Picture an aspartate on a helix of the target, with two glutamates close by and a phenylalanine among them: negative charge wrapped around a greasy, aromatic patch. That aspartate is where we begin, because any binder landing here has to deal with both characters at once.

The target is a bacterial DUF3791 domain-containing protein, and the binder is a nanobody. Residue numbers simply count along each chain as shown.

Target sequence: MDKKILEFITFTIGSIANSVHKSPSEIYKILKQTNIIDGYLVPAYDVLHTFSRQYLVNDIIEFLEEKGVKLC

Starting binder sequence: QVQLVESGGGLVQAGGSLRLSCVVSGSVSSNYIMGWYRQAPGKQRELVAAITRRGVIVYVDSVKGRFTISKDNAKKTVYLQMNSLKPEDTADYFCNLLELGYRPRTVWGQGTQVTVSS

The two are predicted to dock like this:
């Protein structure tokens, strides 16, 4: 995996974890199980890395809700 | 079985305009991103513009205010309106579709050449 993409995934996990007050480990498991890491963050890196932190976090929370997963 | 066919490229003088079209054929999931990339000779392919699944539009800084991406869902067509063209916009332009989901898939068109003369 490209180093830039890995850094982006790590940044995204941390940003969500801070926003919803959960551990990064818990967020990683959720994003992996719902295929957001491999099916969204990795393949759409060229577009998604241009988003602001707040927009990216909100986009993924909404995507999780579409998949039936709610973060507190 | 998803295919992208670009058209509308050509030779144009600086300051001119062109409209690229990308027709999508085949079955596409509702969760995708479409965009335009370009590649000048000897350079890496770069993003020009994209439309995300939520309908958010992204442009690279060098084309903001000059290029407009749009979509016609009924015709399954994505457009790139290129105004105020410059010689540095000369490149091969590629339509891109990124299918998102369990098995993400990238589809590229064959490209359409845009040449901007001074």
């Amino acid at each position: 995996m490209d180093k830039k993409i890995l850094e982006f995934i790590t940044f995204t996990i941390g940003s969500i974890a801070n926003s919803v007050h959960k551990s990064p480990s818990e967020i990683y498991k959720i994003l992996k199980q719902t295929n957001i890491i491999d099916g969204y963050l990795v393949p759409a890196y060229d577009v998604l890395h241009t988003f602001s932190r707040q927009y990216l976090v909100n986009d993924i929370i909404e995507f999780l809700e579409e998949k039936g997963v709610k973060l507190c | 079985q998803v295919q992208l066919v670009e058209s509308g490229g050509g030779l144009v003088q600086a300051g001119g305009s062109l409209r690229l079209s990308c027709v999508v054929s085949g079955s596409v999931s509702s969760n995708y991103i479409m965009g335009w990339y370009r590649q000048a000779p000897g350079k890496q392919r770069e993003l020009v513009a994209a439309i995300t699944r939520r309908g958010v539009i992204v442009y690279v800084d060098s084309v903001k205010g000059r290029f407009t991406i749009s979509k016609d869902n009924a015709k399954k067509t994505v457009y790139l309106q290129m105004n105020s063209l410059k010689p540095e916009d000369t490149a091969d332009y590629f339509c891109n579709l990124l299918e998102l989901g369990y098995r993400p898939r990238t589809v590229w068109g064959q490209g359409t050449q845009v040449t901007v003369s001074s």

The structures and the outcomes in this talk are computational predictions, not measurements: whether each change helps or hurts binding was predicted by computer, and no experiment has confirmed it.

The aspartate is the target's Asp59, its acidic neighbors are Glu62 and Glu66, and the aromatic ring is Phe63. In the starting model, the binder's Arg53 and Arg54, both in CDR2, form salt bridges with Asp59, and Arg54 also pairs with Glu62. CDR3 covers the other side of the site, around the target's Asn35, Gly39, Tyr40 and Pro43. Each round mutates the running best, and a mutation is carried forward only if the result ranks better.

## Round 1: lysine in place of Arg54, isoleucine in place of Leu100

This pair ranks better and becomes the running best. In CDR2, Arg54 had salt bridges with the target's Asp59 and Glu62; Lys54 only hovers near them. In CDR3, Leu100 rested on the target's Tyr40, and Ile100 keeps that contact while adding Phe63. The extra nonpolar contact may outweigh the looser charge pairing, but the two mutations arrive together, so neither earns the credit.

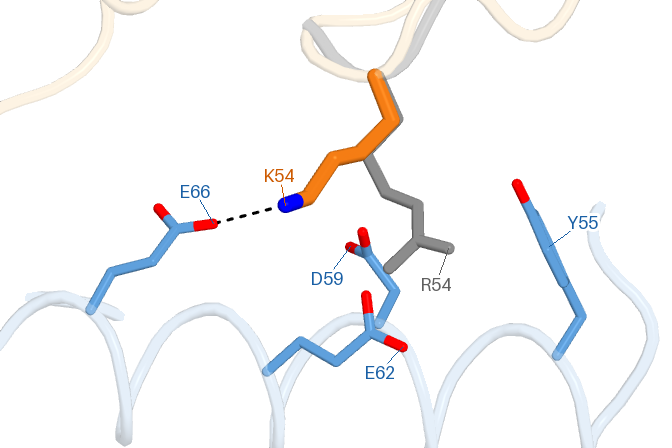
Lysine in place of Arg54, with the old side chain gray, the new one orange, and the target's Tyr55, Asp59, Glu62 and Glu66 blue. These views use one predicted model apiece and draw its polar contacts as dashes; only those that persist from model to model count as bonds in the text.

## Round 2: phenylalanine in place of Asn31, isoleucine in place of Pro104

By the model, this version is less likely to bind, and the running best stays put. In CDR1, Asn31 had merely grazed the target's Phe63; Phe31 lies against Glu66 instead. In CDR3, Ile104 keeps Pro104's contact with Gly39 but gives up Pro43. Elsewhere, the binder's Arg53 loses its salt bridge with Asp59 and its packing on Phe63, while Tyr37 loses a hydrogen bond to Asp46. An aromatic ring beside a glutamate is probably a poor trade for a lost charge pair, though the two mutations can't be separated.

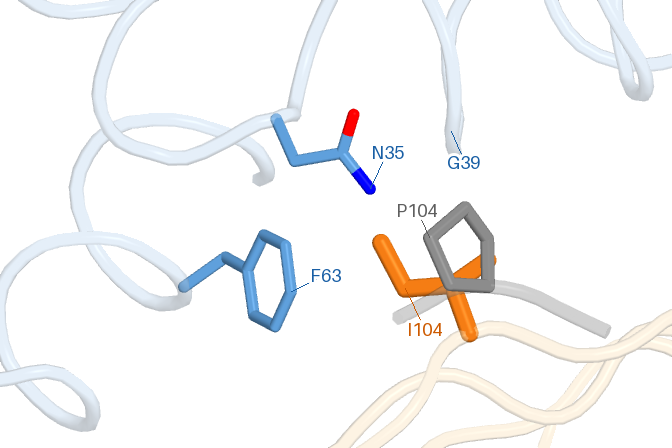
Isoleucine in place of Pro104, with the old binder laid onto the new pose and the target's Asn35, Gly39 and Phe63 drawn.

## Round 3: aspartate in place of Tyr102

Predicted affinity increases, and Asp102 is carried forward. This CDR3 residue keeps its backbone hydrogen bond to the target's Asn35, and its new side chain forms a salt bridge with Lys67. Opposite charges meeting is the likely reason. The cost is small: the binder's Pro104 no longer touches Pro43.

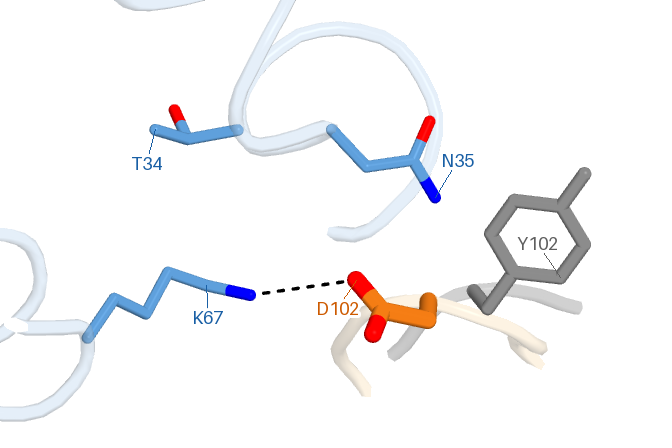
Aspartate in place of Tyr102, near the target's Thr34, Asn35 and Lys67.

## Round 4: lysine in place of Val56

Another mutation is kept: the model ranks this one better. Val56, in CDR2, touched only the target's Tyr55. Lys56 lies along both Tyr55 and Phe51, plausibly because its chain is longer. Nearby, the binder's Arg53 gains a hydrogen bond to the backbone of Asp59.

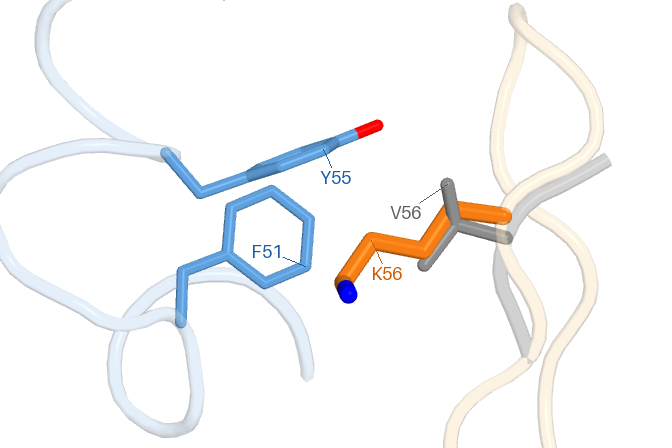
Lysine in place of Val56, beside the target's Phe51 and Tyr55.

## Round 5: lysine in place of Ile33

Now a lysine goes into CDR1, and the design ranks far worse, so Ile33 stays. Ile33 sits lightly against the target's Tyr40, Ala44 and Val47. Lys33 rests on Ala44 alone, and the binder also loses Val58's contact with Thr50 and a backbone hydrogen bond between Gly101 and Gly39. A positive charge is probably unwelcome in such a nonpolar spot.

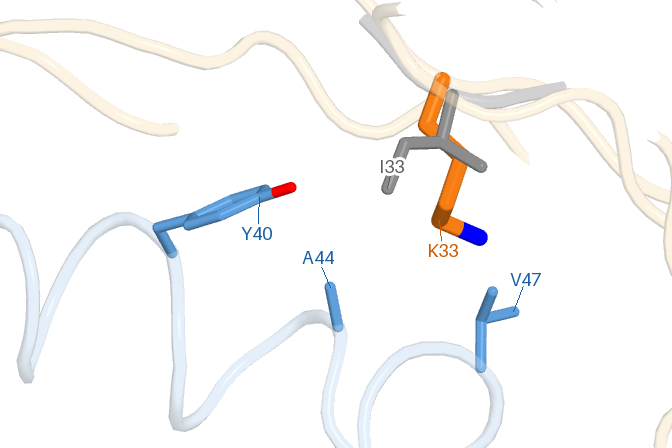
Lysine in place of Ile33, near the target's Tyr40, Ala44 and Val47.

## Round 6: methionine in place of Arg53, tyrosine in place of Lys56

Predicted affinity decreases sharply, and both mutations are dropped. In the running best, Arg53 makes salt bridges with the target's Asp59 and Glu66, hydrogen-bonds to Asp59's backbone and packs on Phe63. Met53 holds none of this. Tyr56 still covers Phe51 and Tyr55, and Lys54 picks up a salt bridge with Asp59, but that doesn't rescue the design. Losing arginine's charge is a likely factor, although the mutations were made together.

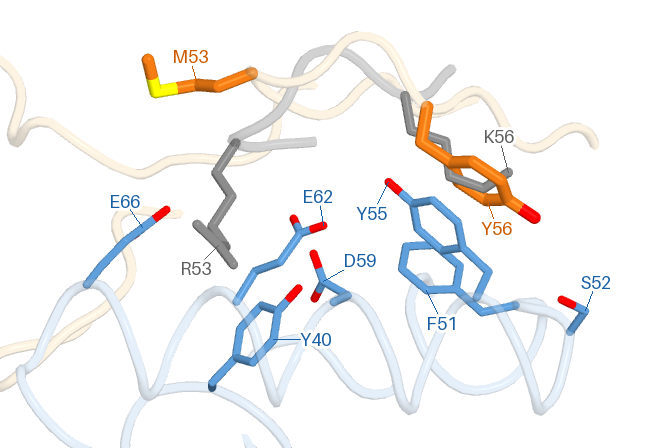
Tyrosine in place of Lys56 and methionine in place of Arg53, with the target's Tyr40, Phe51, Ser52, Tyr55, Asp59, Glu62 and Glu66 drawn.

## Round 7: alanine in place of Thr52

By the model, this trimmed CDR2 is more likely to bind, and Ala52 joins the running best. Thr52 packed on the target's Phe51; Ala52 just brushes Phe51 and Val47. The gains are next door: the binder's Asn31 now packs on Phe63, and Arg53 reaches Tyr40. Perhaps a smaller side chain lets its neighbors settle closer.

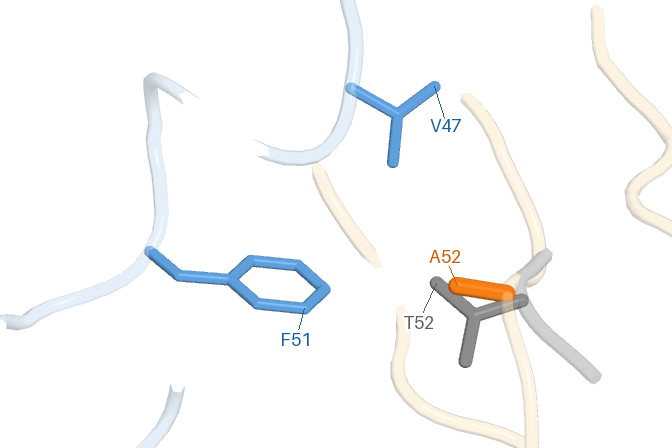
Alanine in place of Thr52, near the target's Val47 and Phe51.

## Round 8: glutamine in place of Leu98

This CDR3 mutation ranks about level with the running best, so it isn't adopted. Leu98 touches the target's Pro43 and Ala44; Gln98 keeps Pro43 and lets Ala44 go. That lost contact apparently matters little to the prediction.

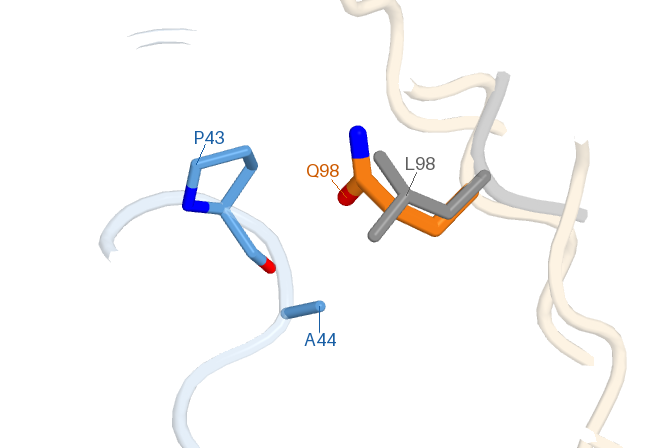
Glutamine in place of Leu98, near the target's Pro43 and Ala44.

## Round 9: leucine in place of Gly101

Predicted affinity barely moves, and Gly101 stays. Leu101 keeps the backbone hydrogen bonds to the target's Asn35 and Gly39, and its new side chain packs on Ile36, Phe63 and Lys67. Meanwhile, the neighboring Asp102 loses its salt bridge with Lys67 and its own bond to Asn35. Nonpolar gains and polar losses may roughly cancel.

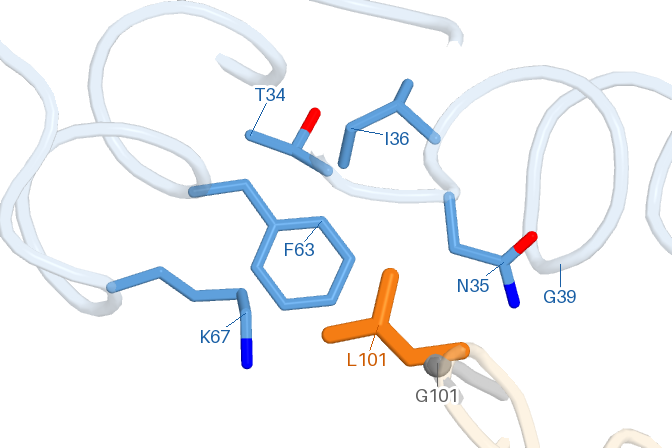
Leucine in place of Gly101, with the target's Thr34, Asn35, Ile36, Gly39, Phe63 and Lys67 drawn.

## Round 10: threonine in place of Lys56, proline in place of Asp102

The pair ranks far worse and goes no further. Thr56 is shorter than lysine: it barely meets the target's Phe51 and misses Tyr55. Pro102 has no charge to offer Lys67 and loses the backbone hydrogen bond to Asn35. Both ends of the interface thin out, and this round can't say which loss hurts more.

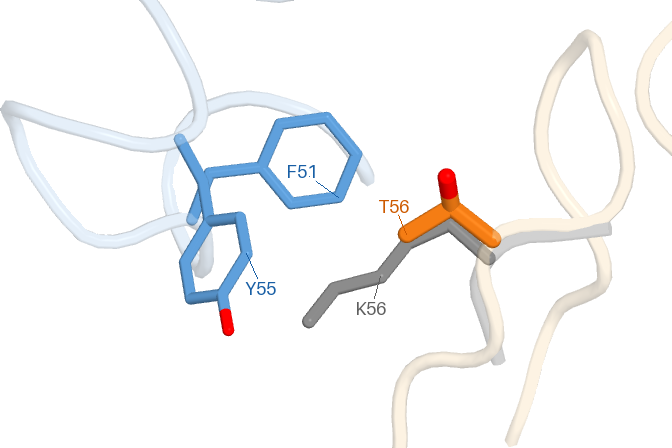
Threonine in place of Lys56, near the target's Phe51 and Tyr55.

## Round 11: leucine in place of Arg53, arginine in place of Lys56

Less likely to bind, says the model, so the running best holds. Leu53 still packs on the target's Tyr40 and Phe63 but forfeits every polar contact with Asp59 and Glu66. Arg56 covers Phe51 and Tyr55 just as Lys56 did. The missing charge at position 53 is the natural suspect, not a proven one, since Asp102 also loses its salt bridge with Lys67.

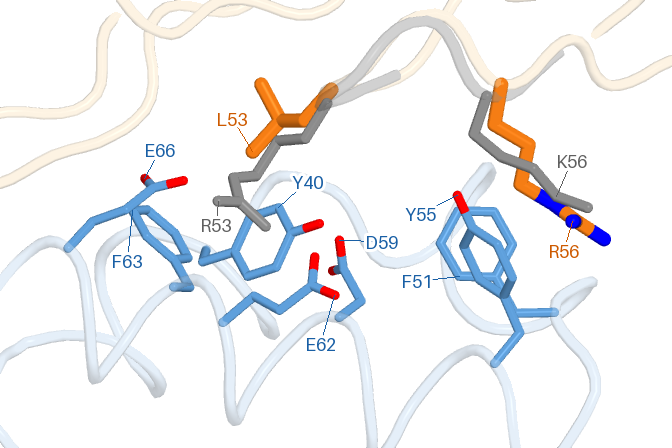
Leucine in place of Arg53 and arginine in place of Lys56, with the target's Tyr40, Phe51, Tyr55, Asp59, Glu62, Phe63 and Glu66 drawn.

## Round 12: tyrosine in place of Ala52

This one ranks far worse, and Ala52 remains. Yet Tyr52 gains plenty: it packs on the target's Tyr40, Phe51 and Asp59, with hydrogen bonds to Tyr40 and Asp59. What suffers is its surroundings. The binder's Ala50 leaves Val47, and Arg53 loses both Tyr40 and its bond to Asp59's backbone. The likely trouble is bulk, crowding neighbors that were already well placed.

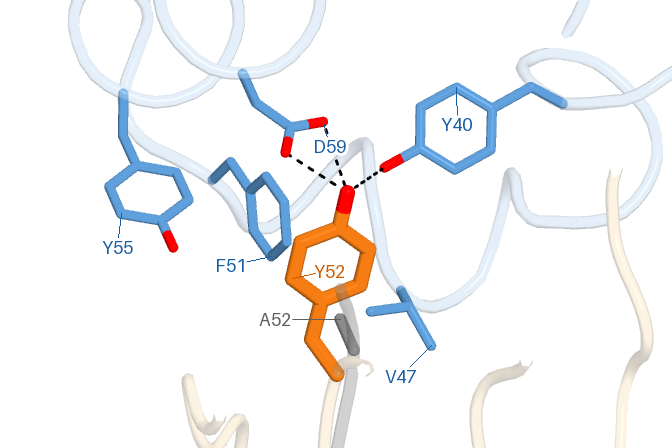
Tyrosine in place of Ala52, near the target's Tyr40, Val47, Phe51, Tyr55 and Asp59.

## Round 13: glycine in place of Asn31, tyrosine in place of Asp102

No real change in rank, and neither mutation is kept. Gly31 gives up the contact with the target's Phe63. Tyr102 abandons the salt bridge with Lys67 and only skims Asn35. The contacts don't explain why such losses cost so little; the binder's Pro104 regaining Pro43 is the only visible compensation.

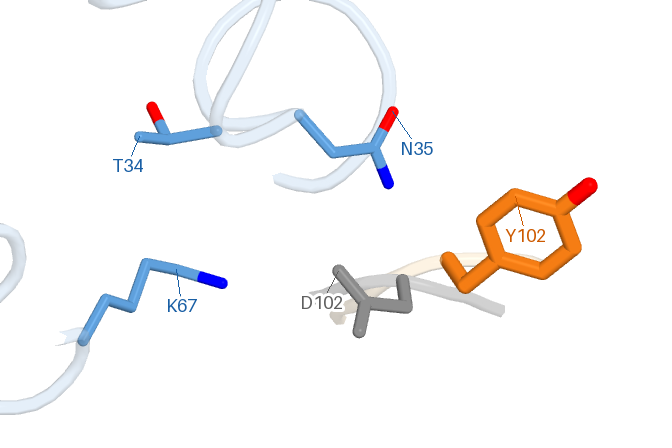
Tyrosine in place of Asp102, near the target's Thr34, Asn35 and Lys67.

## Round 14: valine in place of Ile33

Predicted affinity holds about steady, leaving Ile33 in place. Val33 keeps a light touch on the target's Val47 but no longer reaches Tyr40 or Ala44. Both side chains are nonpolar, which may be what this position mostly asks for.

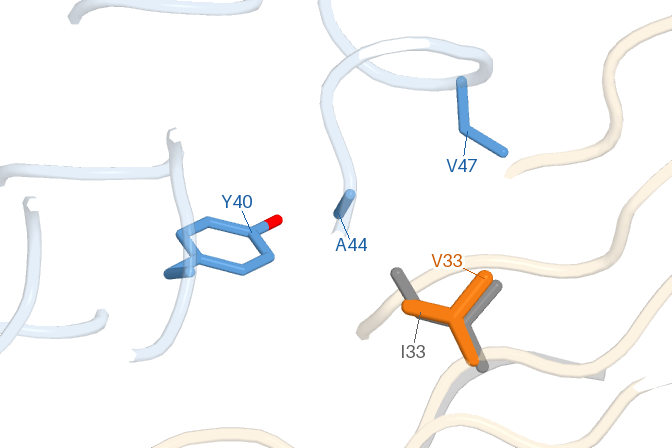
Valine in place of Ile33, near the target's Tyr40, Ala44 and Val47.

## Round 15: arginine in place of Lys54

The original residue returns to this position, and the model sees a near tie; Lys54 stays. In the running best, Lys54 has a salt bridge with the target's Glu66. Arg54 keeps it and adds another with Glu62. Either positive side chain seems to serve.

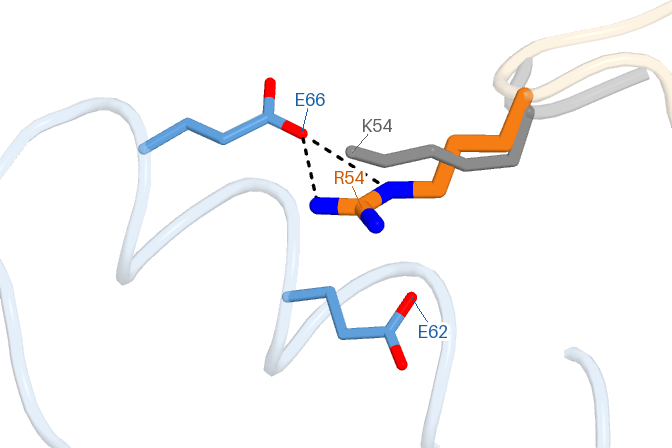
Arginine in place of Lys54, near the target's Glu62 and Glu66.

## Round 16: tyrosine in place of Lys56, tyrosine in place of Leu98

Two tyrosines together rank far worse, and both are discarded. Tyr56 still packs on the target's Phe51 and Tyr55. Tyr98 keeps Pro43 and hydrogen-bonds to Gly39's backbone, but the binder's Gly101 loses its backbone bonds to Asn35 and Gly39. Tyrosine's size may disturb CDR3, though the pairing leaves blame undivided.

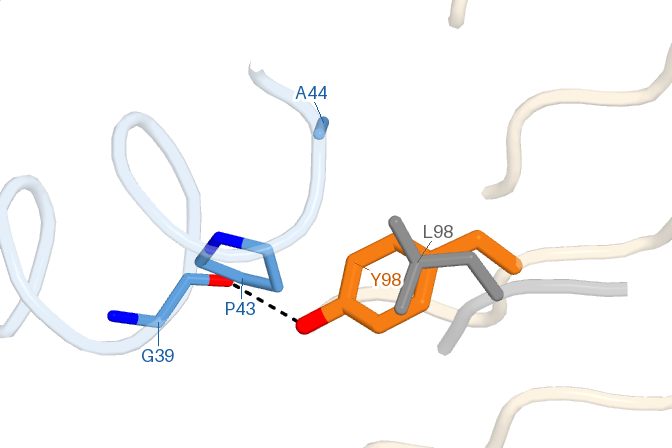
Tyrosine in place of Leu98, near the target's Gly39, Pro43 and Ala44.

## Round 17: leucine in place of Ile57

The ranking is essentially unchanged, so Ile57 remains. Neither side chain has a steady contact with the target. Arg53's bond to Asp59's backbone and Val58's contact with Phe51 disappear, without a visible penalty in the prediction.

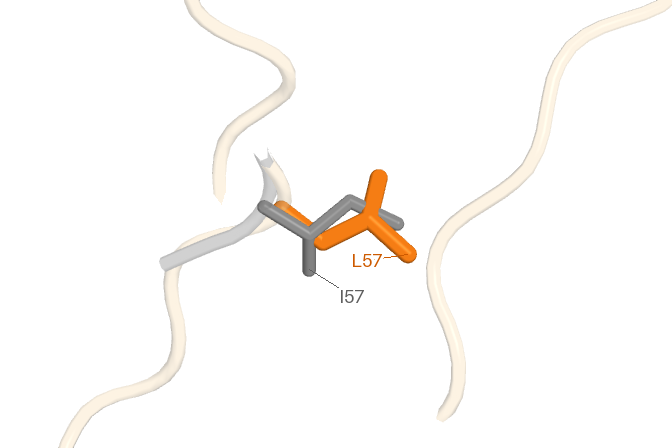
Leucine in place of Ile57, with no target residue close enough to be drawn.

## Where the design ends up

The best design overall is the one from round 7, carrying Lys54, Ile100, Asp102, Lys56 and Ala52. It ranks far better than the starting design, by the model.

Final binder sequence: QVQLVESGGGLVQAGGSLRLSCVVSGSVSSNYIMGWYRQAPGKQRELVAAIARKGKIVYVDSVKGRFTISKDNAKKTVYLQMNSLKPEDTADYFCNLLEIGDRPRTVWGQGTQVTVSS

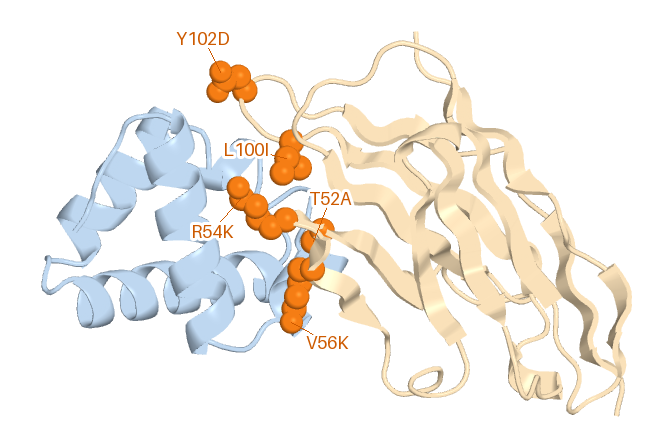
The whole final complex, target pale blue and binder pale orange, with side chains that differ from the start as orange spheres.

## What this target wants from a binder

The predictions favor positive charge facing the target's Asp59, Glu62 and Glu66. Keep arginine at 53: both nonpolar replacements rank worse, though each came with a change at 56. At 54, lysine and arginine look interchangeable in the final setting.

Beside them, position 52 favors a small side chain; alanine beats threonine, and tyrosine fares badly despite its many contacts. Position 56 favors lysine over valine for covering Phe51 and Tyr55. Its other replacements all came in losing pairs, so their own effects remain uncertain.

Position 33 calls for a modest nonpolar side chain and should not carry a lysine. In CDR3, isoleucine at 100 suits Tyr40 and Phe63, but its benefit was never isolated. Aspartate at 102 helps when introduced alone, probably by pairing with Lys67. Two later rounds lose that pair at little cost, while proline there appears only in a losing pair. Position 98 accepts leucine or glutamine; tyrosine is a risk, seen only in combination.

The broader lesson is to match the acidic patch with positive charge, cover the greasy surface, and avoid bulk that displaces good neighbors. A new contact is worth only what it leaves standing around it.